# Editing a nanobody against a Bacillaceae general stress protein

The target is a general stress protein from Bacillaceae: MKQIHSIEEFNSILEEKSPAFLLKHSTTCPVSQAAYEEYESFTSSNSSVPAYFLTVQDARPVSNHVAEEYHIKHESPQAILFLNKDVVWHASHWKITEDSLAKAVSENS

The starting nanobody, numbered sequentially along its chain: QLQLVESGGGLVQAGGSMRLSCAASRNSDIDAWGWHRQAPGKQRELVAKISRRTTYYADSVKGRFTISRDNTKNTVYLQMNSLKVEDTAVYYCAALDSRTLEEYWGQGTQVTVSS

The two are predicted to dock like this:
């Protein structure tokens, strides 16, 4: 999985990739660390969907842009699945698991 | 419908220990279990989570609480040691069904820590 740092990177991903995952990660939050580990484990075993992450501390403008553009309440941790430049699934906090990520792909692909 | 039954709550003195249990009403494949708590006038917070490969603890309980699961009994446990007055809350068990990813909640059990 790859870290993004700018709105330009985010927009480029959505122009070039469908479907694609984004994780909003907070480096100071243990809940987010648990979600990050689930996300890393899933994406390393399932390379069919390109996976990206941002840290809110590093990329708050990108985090805000995603929330505003797609009308999704900002939460951290938050996993989002995009398909054809649209949000088709998201989950936050303790609901981010390998199984929930796998189900999101199977139901929206 | 899956039902979660919590047990083990009650009154305990500060510094003491208590073990909570939560059992699912039938054999279900559970993705993750969570223990949440809600103190008077506060928002419900995740205290501990156990999934297939990871565990999580809130900073306020790390080192004092241990979550564990017994998949053969469809049961999750929360061992609470070195209890503090600020641990006083209603504790809720939550489960995430592996197949449907639906969220199920127990009715809650009161834990009261007296000084």
């Amino acid at each position: 999985m790859k870290q993004i740092h700018s709105i330009e990177e985010f927009n480029s991903i959505l122009e070039e990739k469908s479907p694609a995952f984004l994780l909003k990660h907070s480096t100071t939050c243990p809940v987010s660390q648990a979600a990050y580990e689930e996300y890393e484990s899933f994406t390393s075993s399932n390379s069919s969907v390109p996976a990206y992450f941002l840290t809110v501390q590093d990329a708050r403008p990108v985090s805000n842009h995603v929330a505003e553009e797609y009308h999704i309440k900002h939460e951290s941790p938050q996993a989002i699945l995009f398909l054809n430049k649209d949000v088709v699934w998201h989950a936050s906090h303790w609901k981010i698991t390998e199984d929930s990520l796998a189900k999101a792909v199977s139901e929206n692909s | 419908q899956l039902q979660l039954v919590e047990s083990g709550g009650g009154l305990v003195q500060a510094g003491g220990s208590m073990r909570l249990s939560c059992a699912a009403s039938r054999n279900s494949d559970i993705d993750a279990w969570g223990w949440h708590r809600q103190a008077p006038g506060k928002q419900r917070e995740l205290v501990a989570k156990i999934s297939r490969r990871t565990t999580y603890y809130a900073d306020s309980v790390k080192g004092r609480f241990t979550i564990s699961r017994d998949n053969t009994k469809n049961t999750v446990y929360l061992q609470m040691n070195s209890l503090k007055v600020e641990d006083t809350a209603v504790y809720y068990c939550a489960a995430l069904d592996s197949r449907t990813l639906e969220e199920y909640w127990g009715q809650g059990t009161q834990v009261t820590v007296s000084s």

All structures and binding outcomes here are computed predictions, not measurements.

## Thr54Ile/Glu103Asp

Predicted binding improves after Thr54Ile/Glu103Asp, and both edits carry forward. In the binder's CDR2 loop, Ile54 rests against target Glu38 as threonine did, but offers more nonpolar surface. In CDR3, the shorter Asp103 stays against target Trp94 and Lys95, though this model lacks glutamate's salt bridge to the lysine. The edits come together, so neither can take the credit alone.

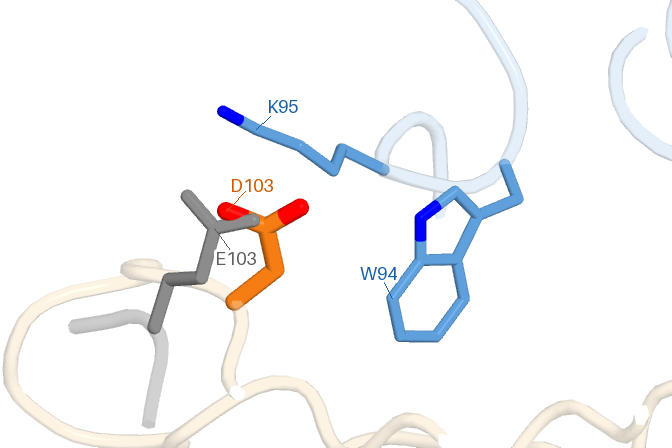
Glu103Asp, with the old side chain in gray, the new one in orange, and target Trp94 and Lys95 in blue. The close-ups each come from a single predicted structure, whose polar contacts are dashed; only those that persist from model to model count as bonds in the text.

## Ser51Arg/Asp103Asn

The Ser51Arg/Asp103Asn variant is expected to bind far less tightly than the best design so far. It trades CDR2's small Ser51, which hydrogen-bonds to target Glu38, for a long cation, and removes the binder's negative charge beside target Lys95. The variant cannot be placed reliably on the target, so crowding by arginine is only a possible explanation.

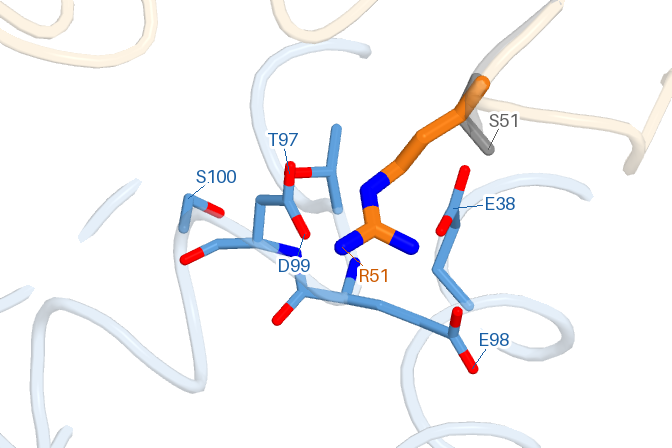
Ser51Arg laid onto the earlier design's pose, with target Glu38 and Thr97 through Ser100.

## Asp103Asn

The calculations indicate that Asp103Asn alone disfavors complex formation. The neutral amide still touches target Trp94 but loses Lys95, suggesting that a negative charge helps hold that lysine close. The setback is smaller than with the paired edits, so Ser51Arg probably added harm of its own.

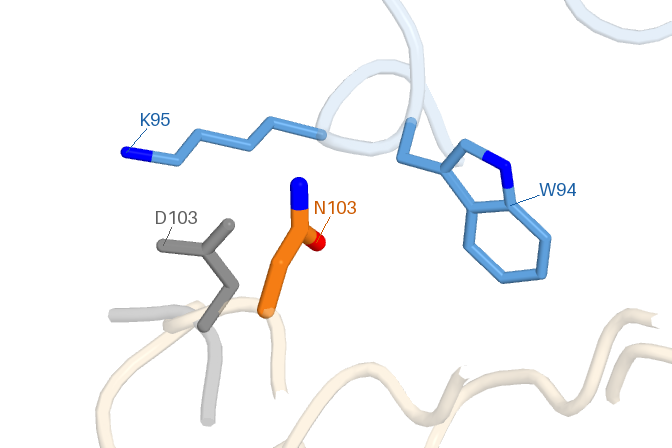
Asp103Asn beside target Trp94 and Lys95.

## Arg99Ser

With Arg99Ser, the modelled interface binds about as well as before, and the edit is not kept. Arg99 in CDR3 reaches target Lys103 through a backbone hydrogen bond, while serine only grazes that residue. The long, charged side chain seems to contribute little.

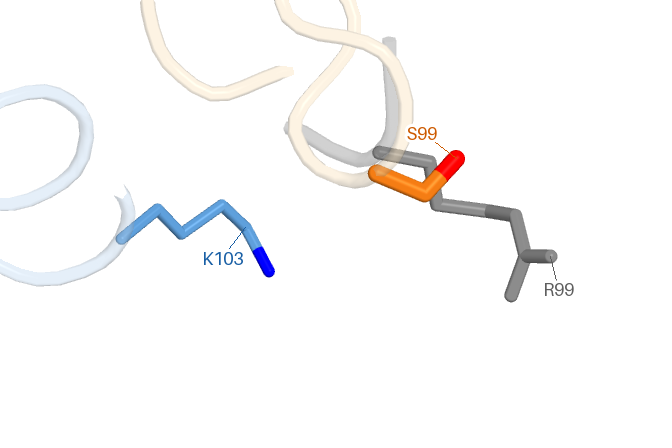
Arg99Ser near target Lys103.

## Leu96Gln

Predicted binding weakens after Leu96Gln. Leu96 in CDR3 lies against target Trp94 and Lys95. Glutamine keeps both contacts and even adds a hydrogen bond to the Lys95 backbone. A tryptophan ring and a lysine's hydrocarbon stem make good neighbors for leucine, and the new bond apparently does not repay the cost of putting a polar amide there.

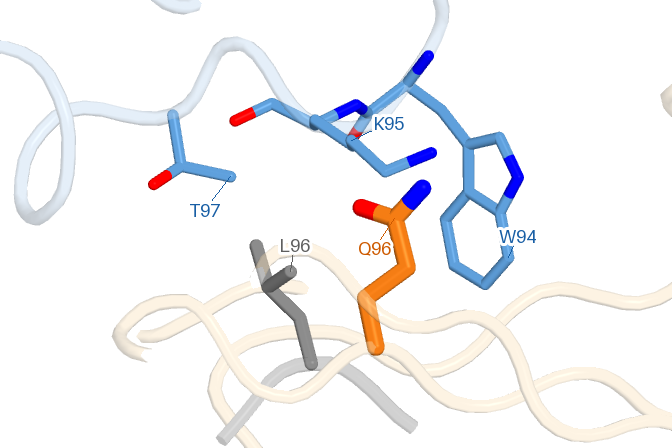
Leu96Gln with target Trp94, Lys95 and Thr97.

## Leu96Arg

The Leu96Arg variant is predicted to bind much more weakly than the best design so far. No dependable bound arrangement emerges, so its contacts are unknown. Arginine is plausibly too long and polar for leucine's place against target Trp94, and it would bring a positive charge next to target Lys95.

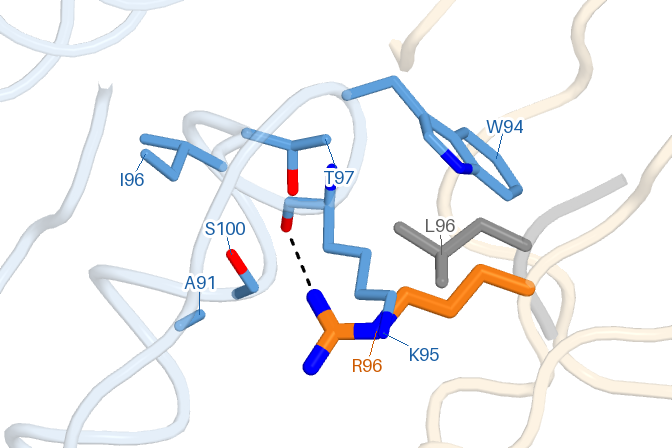
Leu96Arg among target residues including Ala91, Trp94 and Lys95.

## Ser28Ile

The calculations indicate that Ser28Ile favors complex formation, and it carries forward. Neither side chain at this CDR1 position makes lasting contact with the target. Elsewhere, binder Asp103 gains a hydrogen bond to target Trp94, and binder Asp31 stops pressing against the like-charged target Asp99. An effect on loop shape is possible, but no direct contact explains the gain.

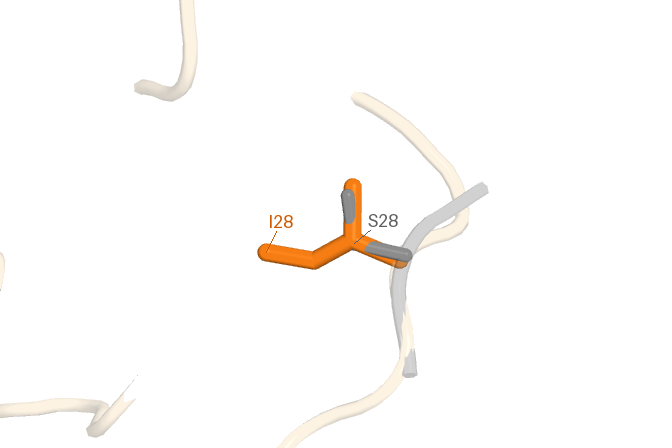
Ser28Ile, with no target residue close enough to draw.

## Asp103Trp

With Asp103Trp, the modelled interface binds far worse. In the best design so far, Asp103 sits against target Trp94 and Lys95, hydrogen-bonding to the first and now also forming a salt bridge with the second. Tryptophan removes the carboxylate and adds considerable bulk. Either could matter, but the variant's position on the target is too uncertain to tell.

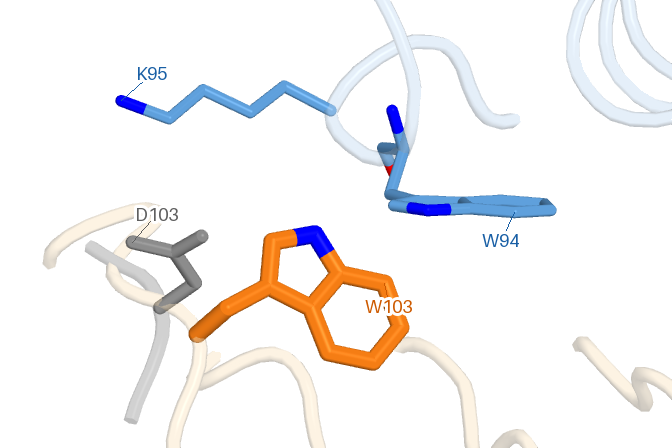
Asp103Trp beside target Trp94 and Lys95.

## Lys49Met

Predicted binding drops sharply after Lys49Met. Lys49 in CDR2 ties two parts of the target together, forming a salt bridge with Glu38 on a helix and hydrogen bonds to the loop backbone at Trp94 and Ile96. Methionine merely touches Glu38, and binder Asp103 also loses its hydrogen bond to target Trp94. The two side chains are similar in size, which points to lysine's charged tip as the important part.

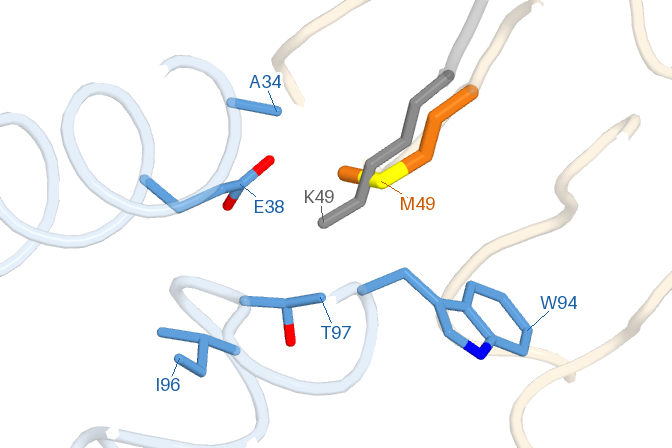
Lys49Met with target residues including Glu38, Trp94 and Ile96.

## Tyr56Phe

The Tyr56Phe variant is expected to bind far more tightly than the best design so far, and takes its place. Removing this CDR2 hydroxyl costs a hydrogen bond to the backbone of target Pro30, but the ring remains against Pro30, Gln33 and Ala34. Binder Lys49 meanwhile gains contact with target Trp94 and loses its Glu38 salt bridge. Perhaps this largely nonpolar helical patch prefers a plain ring, since stripping water from a hydroxyl can cost more than its bond returns.

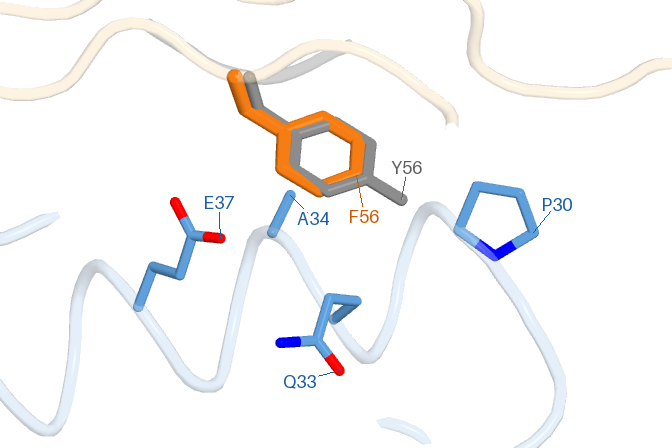
Tyr56Phe with target Pro30, Gln33, Ala34 and Glu37.

## Arg99Ser, with Phe56 in place

On the updated design, Arg99Ser is computed to be roughly neutral toward complex formation, and again is not kept. This time serine preserves the backbone hydrogen bond to target Lys103, consistent with a contact that does not need arginine's side chain.

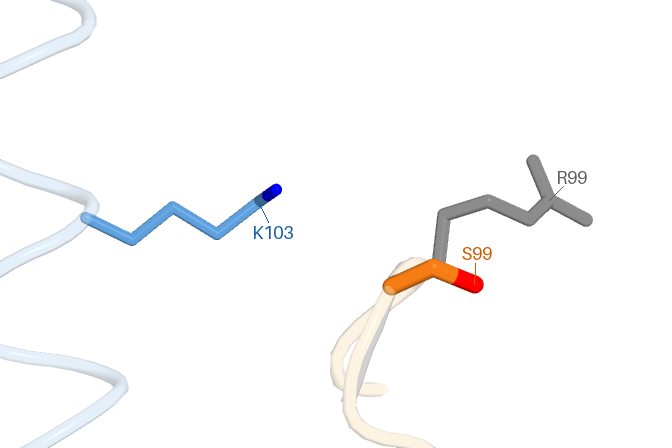
Arg99Ser beside target Lys103.

## Arg53Tyr/Leu96Asp

With Arg53Tyr/Leu96Asp, the modelled interface binds far worse. Arg53 in CDR2 has a hydrogen bond to target Ser45 and a salt bridge to Glu98, and tyrosine cannot supply that charge. Asp96 puts an acid where leucine met target Trp94 and Lys95. With no trustworthy structure and neither edit tried alone, the blame cannot be divided.

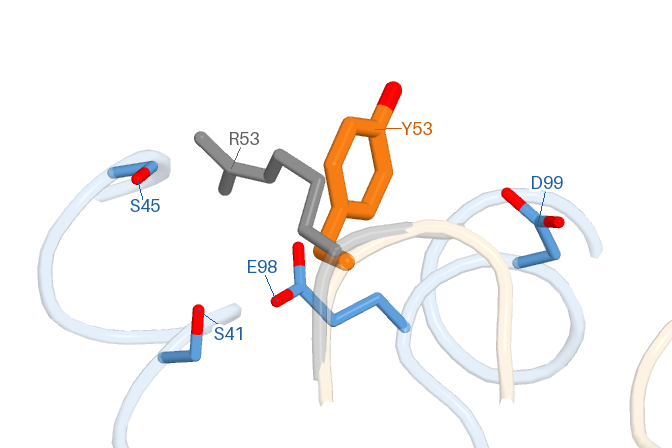
Arg53Tyr with target Ser41, Ser45, Glu98 and Asp99.

## Thr55Ile

Predicted binding is essentially unchanged after Thr55Ile, so threonine stays. Either residue at this CDR2 position only brushes target Glu37, which probably leaves the extra nonpolar surface with little to cover.

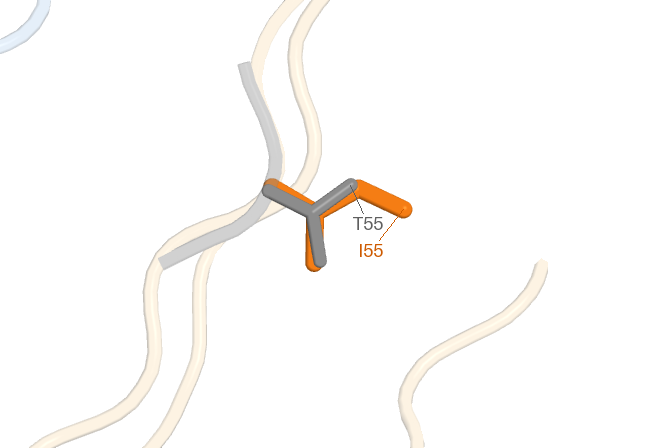
Thr55Ile, with no target residue near enough to show.

## Leu96Trp

The Leu96Trp variant is expected to bind far less tightly than the best design so far. Tryptophan still contacts target Trp94 and Lys95 and adds a hydrogen bond to the Lys95 backbone. However, binder Asp31 shifts from target Thr97 to Ser100 and Lys103, and framework Leu46 loses target Val31. The large ring seems to push the wider interface out of register.

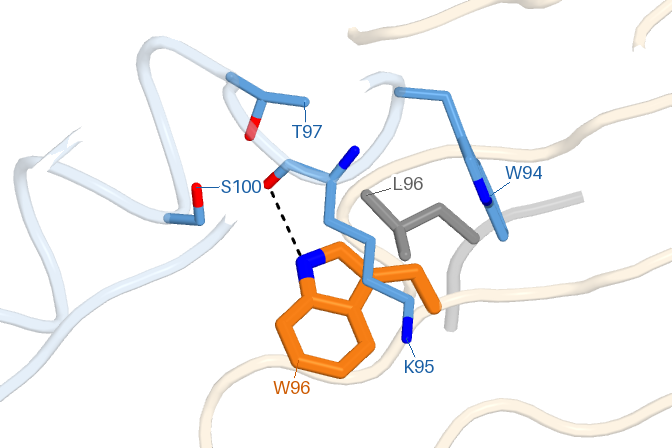
Leu96Trp with target Trp94, Lys95, Thr97 and Ser100.

## Asp31Tyr

The calculations indicate that Asp31Tyr favors complex formation, and it carries forward. Asp31 in CDR1 hydrogen-bonds to target Thr97 but sits close to another negative charge, target Asp99. Tyrosine makes no persistent target contact, so the benefit may come from removing that repulsion. Among other shifts, binder Ser98 picks up a hydrogen bond to target Thr97, binder Lys49 regains its Glu38 salt bridge, and binder Asp103 loses its bridge to target Lys95.

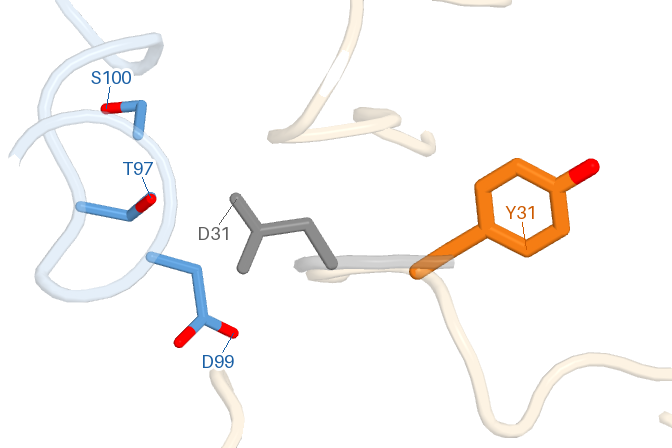
Asp31Tyr with target Thr97, Asp99 and Ser100.

## Phe56Leu

With Phe56Leu, the modelled interface binds far worse, and no reliable complex emerges. Leucine is nonpolar too, but it may be unable to cover target Pro30, Gln33 and Ala34 as the broad, flat ring does.

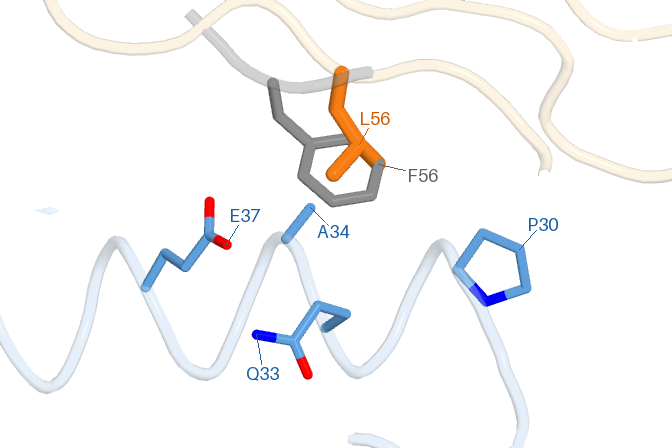
Phe56Leu with target Pro30, Gln33, Ala34 and Glu37.

## Leu96Ala

Predicted binding falls steeply after Leu96Ala. Alanine touches target Trp94 but no longer reaches Lys95, and binder Leu101 loses its packing against that lysine as well. A methyl group appears too small to fill leucine's space.

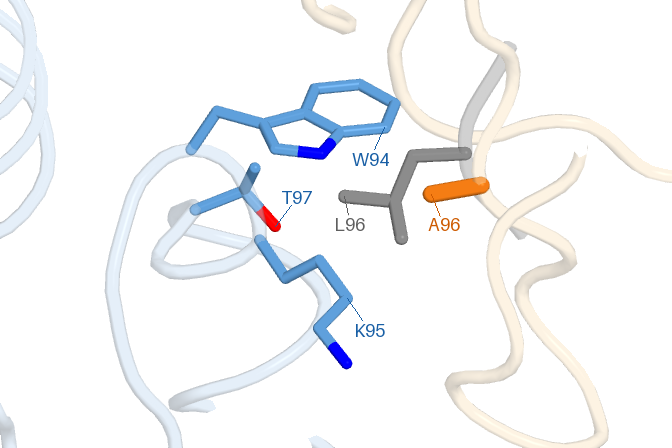
Leu96Ala with target Trp94, Lys95 and Thr97.

## The final design: Ser28Ile/Asp31Tyr/Thr54Ile/Tyr56Phe/Glu103Asp

The best design overall has a confidently modelled interface and is predicted to bind far better than the starting nanobody.

Its sequence: QLQLVESGGGLVQAGGSMRLSCAASRNIDIYAWGWHRQAPGKQRELVAKISRRITFYADSVKGRFTISRDNTKNTVYLQMNSLKVEDTAVYYCAALDSRTLEDYWGQGTQVTVSS

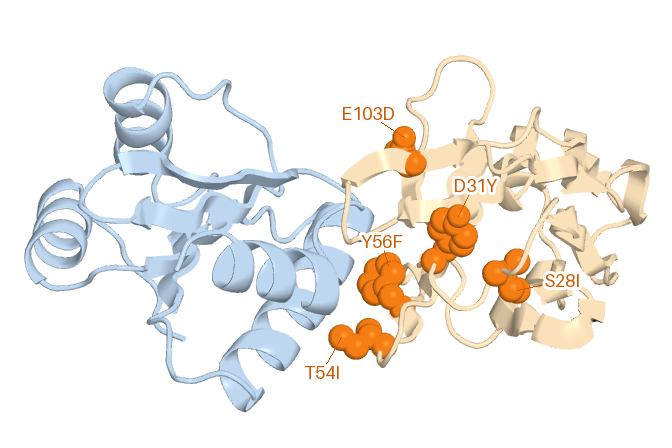
The final complex, with the target in pale blue, the binder in pale orange, and side chains that differ from the start as orange spheres.

## What this target wants from a binder

The predictions favor a binder that surrounds the target's Trp94–Lys95 loop. At binder position 96 they call for a medium-sized nonpolar side chain, with leucine beating smaller, larger, polar and positively charged replacements. At 103 they prefer aspartate to an amide or a bulky ring. At 49 they favor lysine, whose tip links the loop's backbone to target Glu38. Framework His36 and Trp105 also lie against target Trp94, though neither is varied here.

Over the target's Pro30–Ala34 patch, the predictions favor phenylalanine at binder position 56, well ahead of both tyrosine and leucine. Near the target's acidic Glu98 and Asp99, the favored design keeps salt bridges from binder Arg52 and Arg53 and drops the acid at 31. It also retains the small Ser51 beside target Glu38. Binder positions 55 and 99 tolerate the edits tried, while Ile28 suggests that residues outside the contact surface can help.

Above all, the predictions argue against resizing binder Leu96, neutralizing Lys49 or Asp103, or giving up the ring at 56. They also warn against chasing hydrogen bonds at the expense of fit: Gln96 and Trp96 each add one and fare worse, while Phe56 gives one up and fares far better.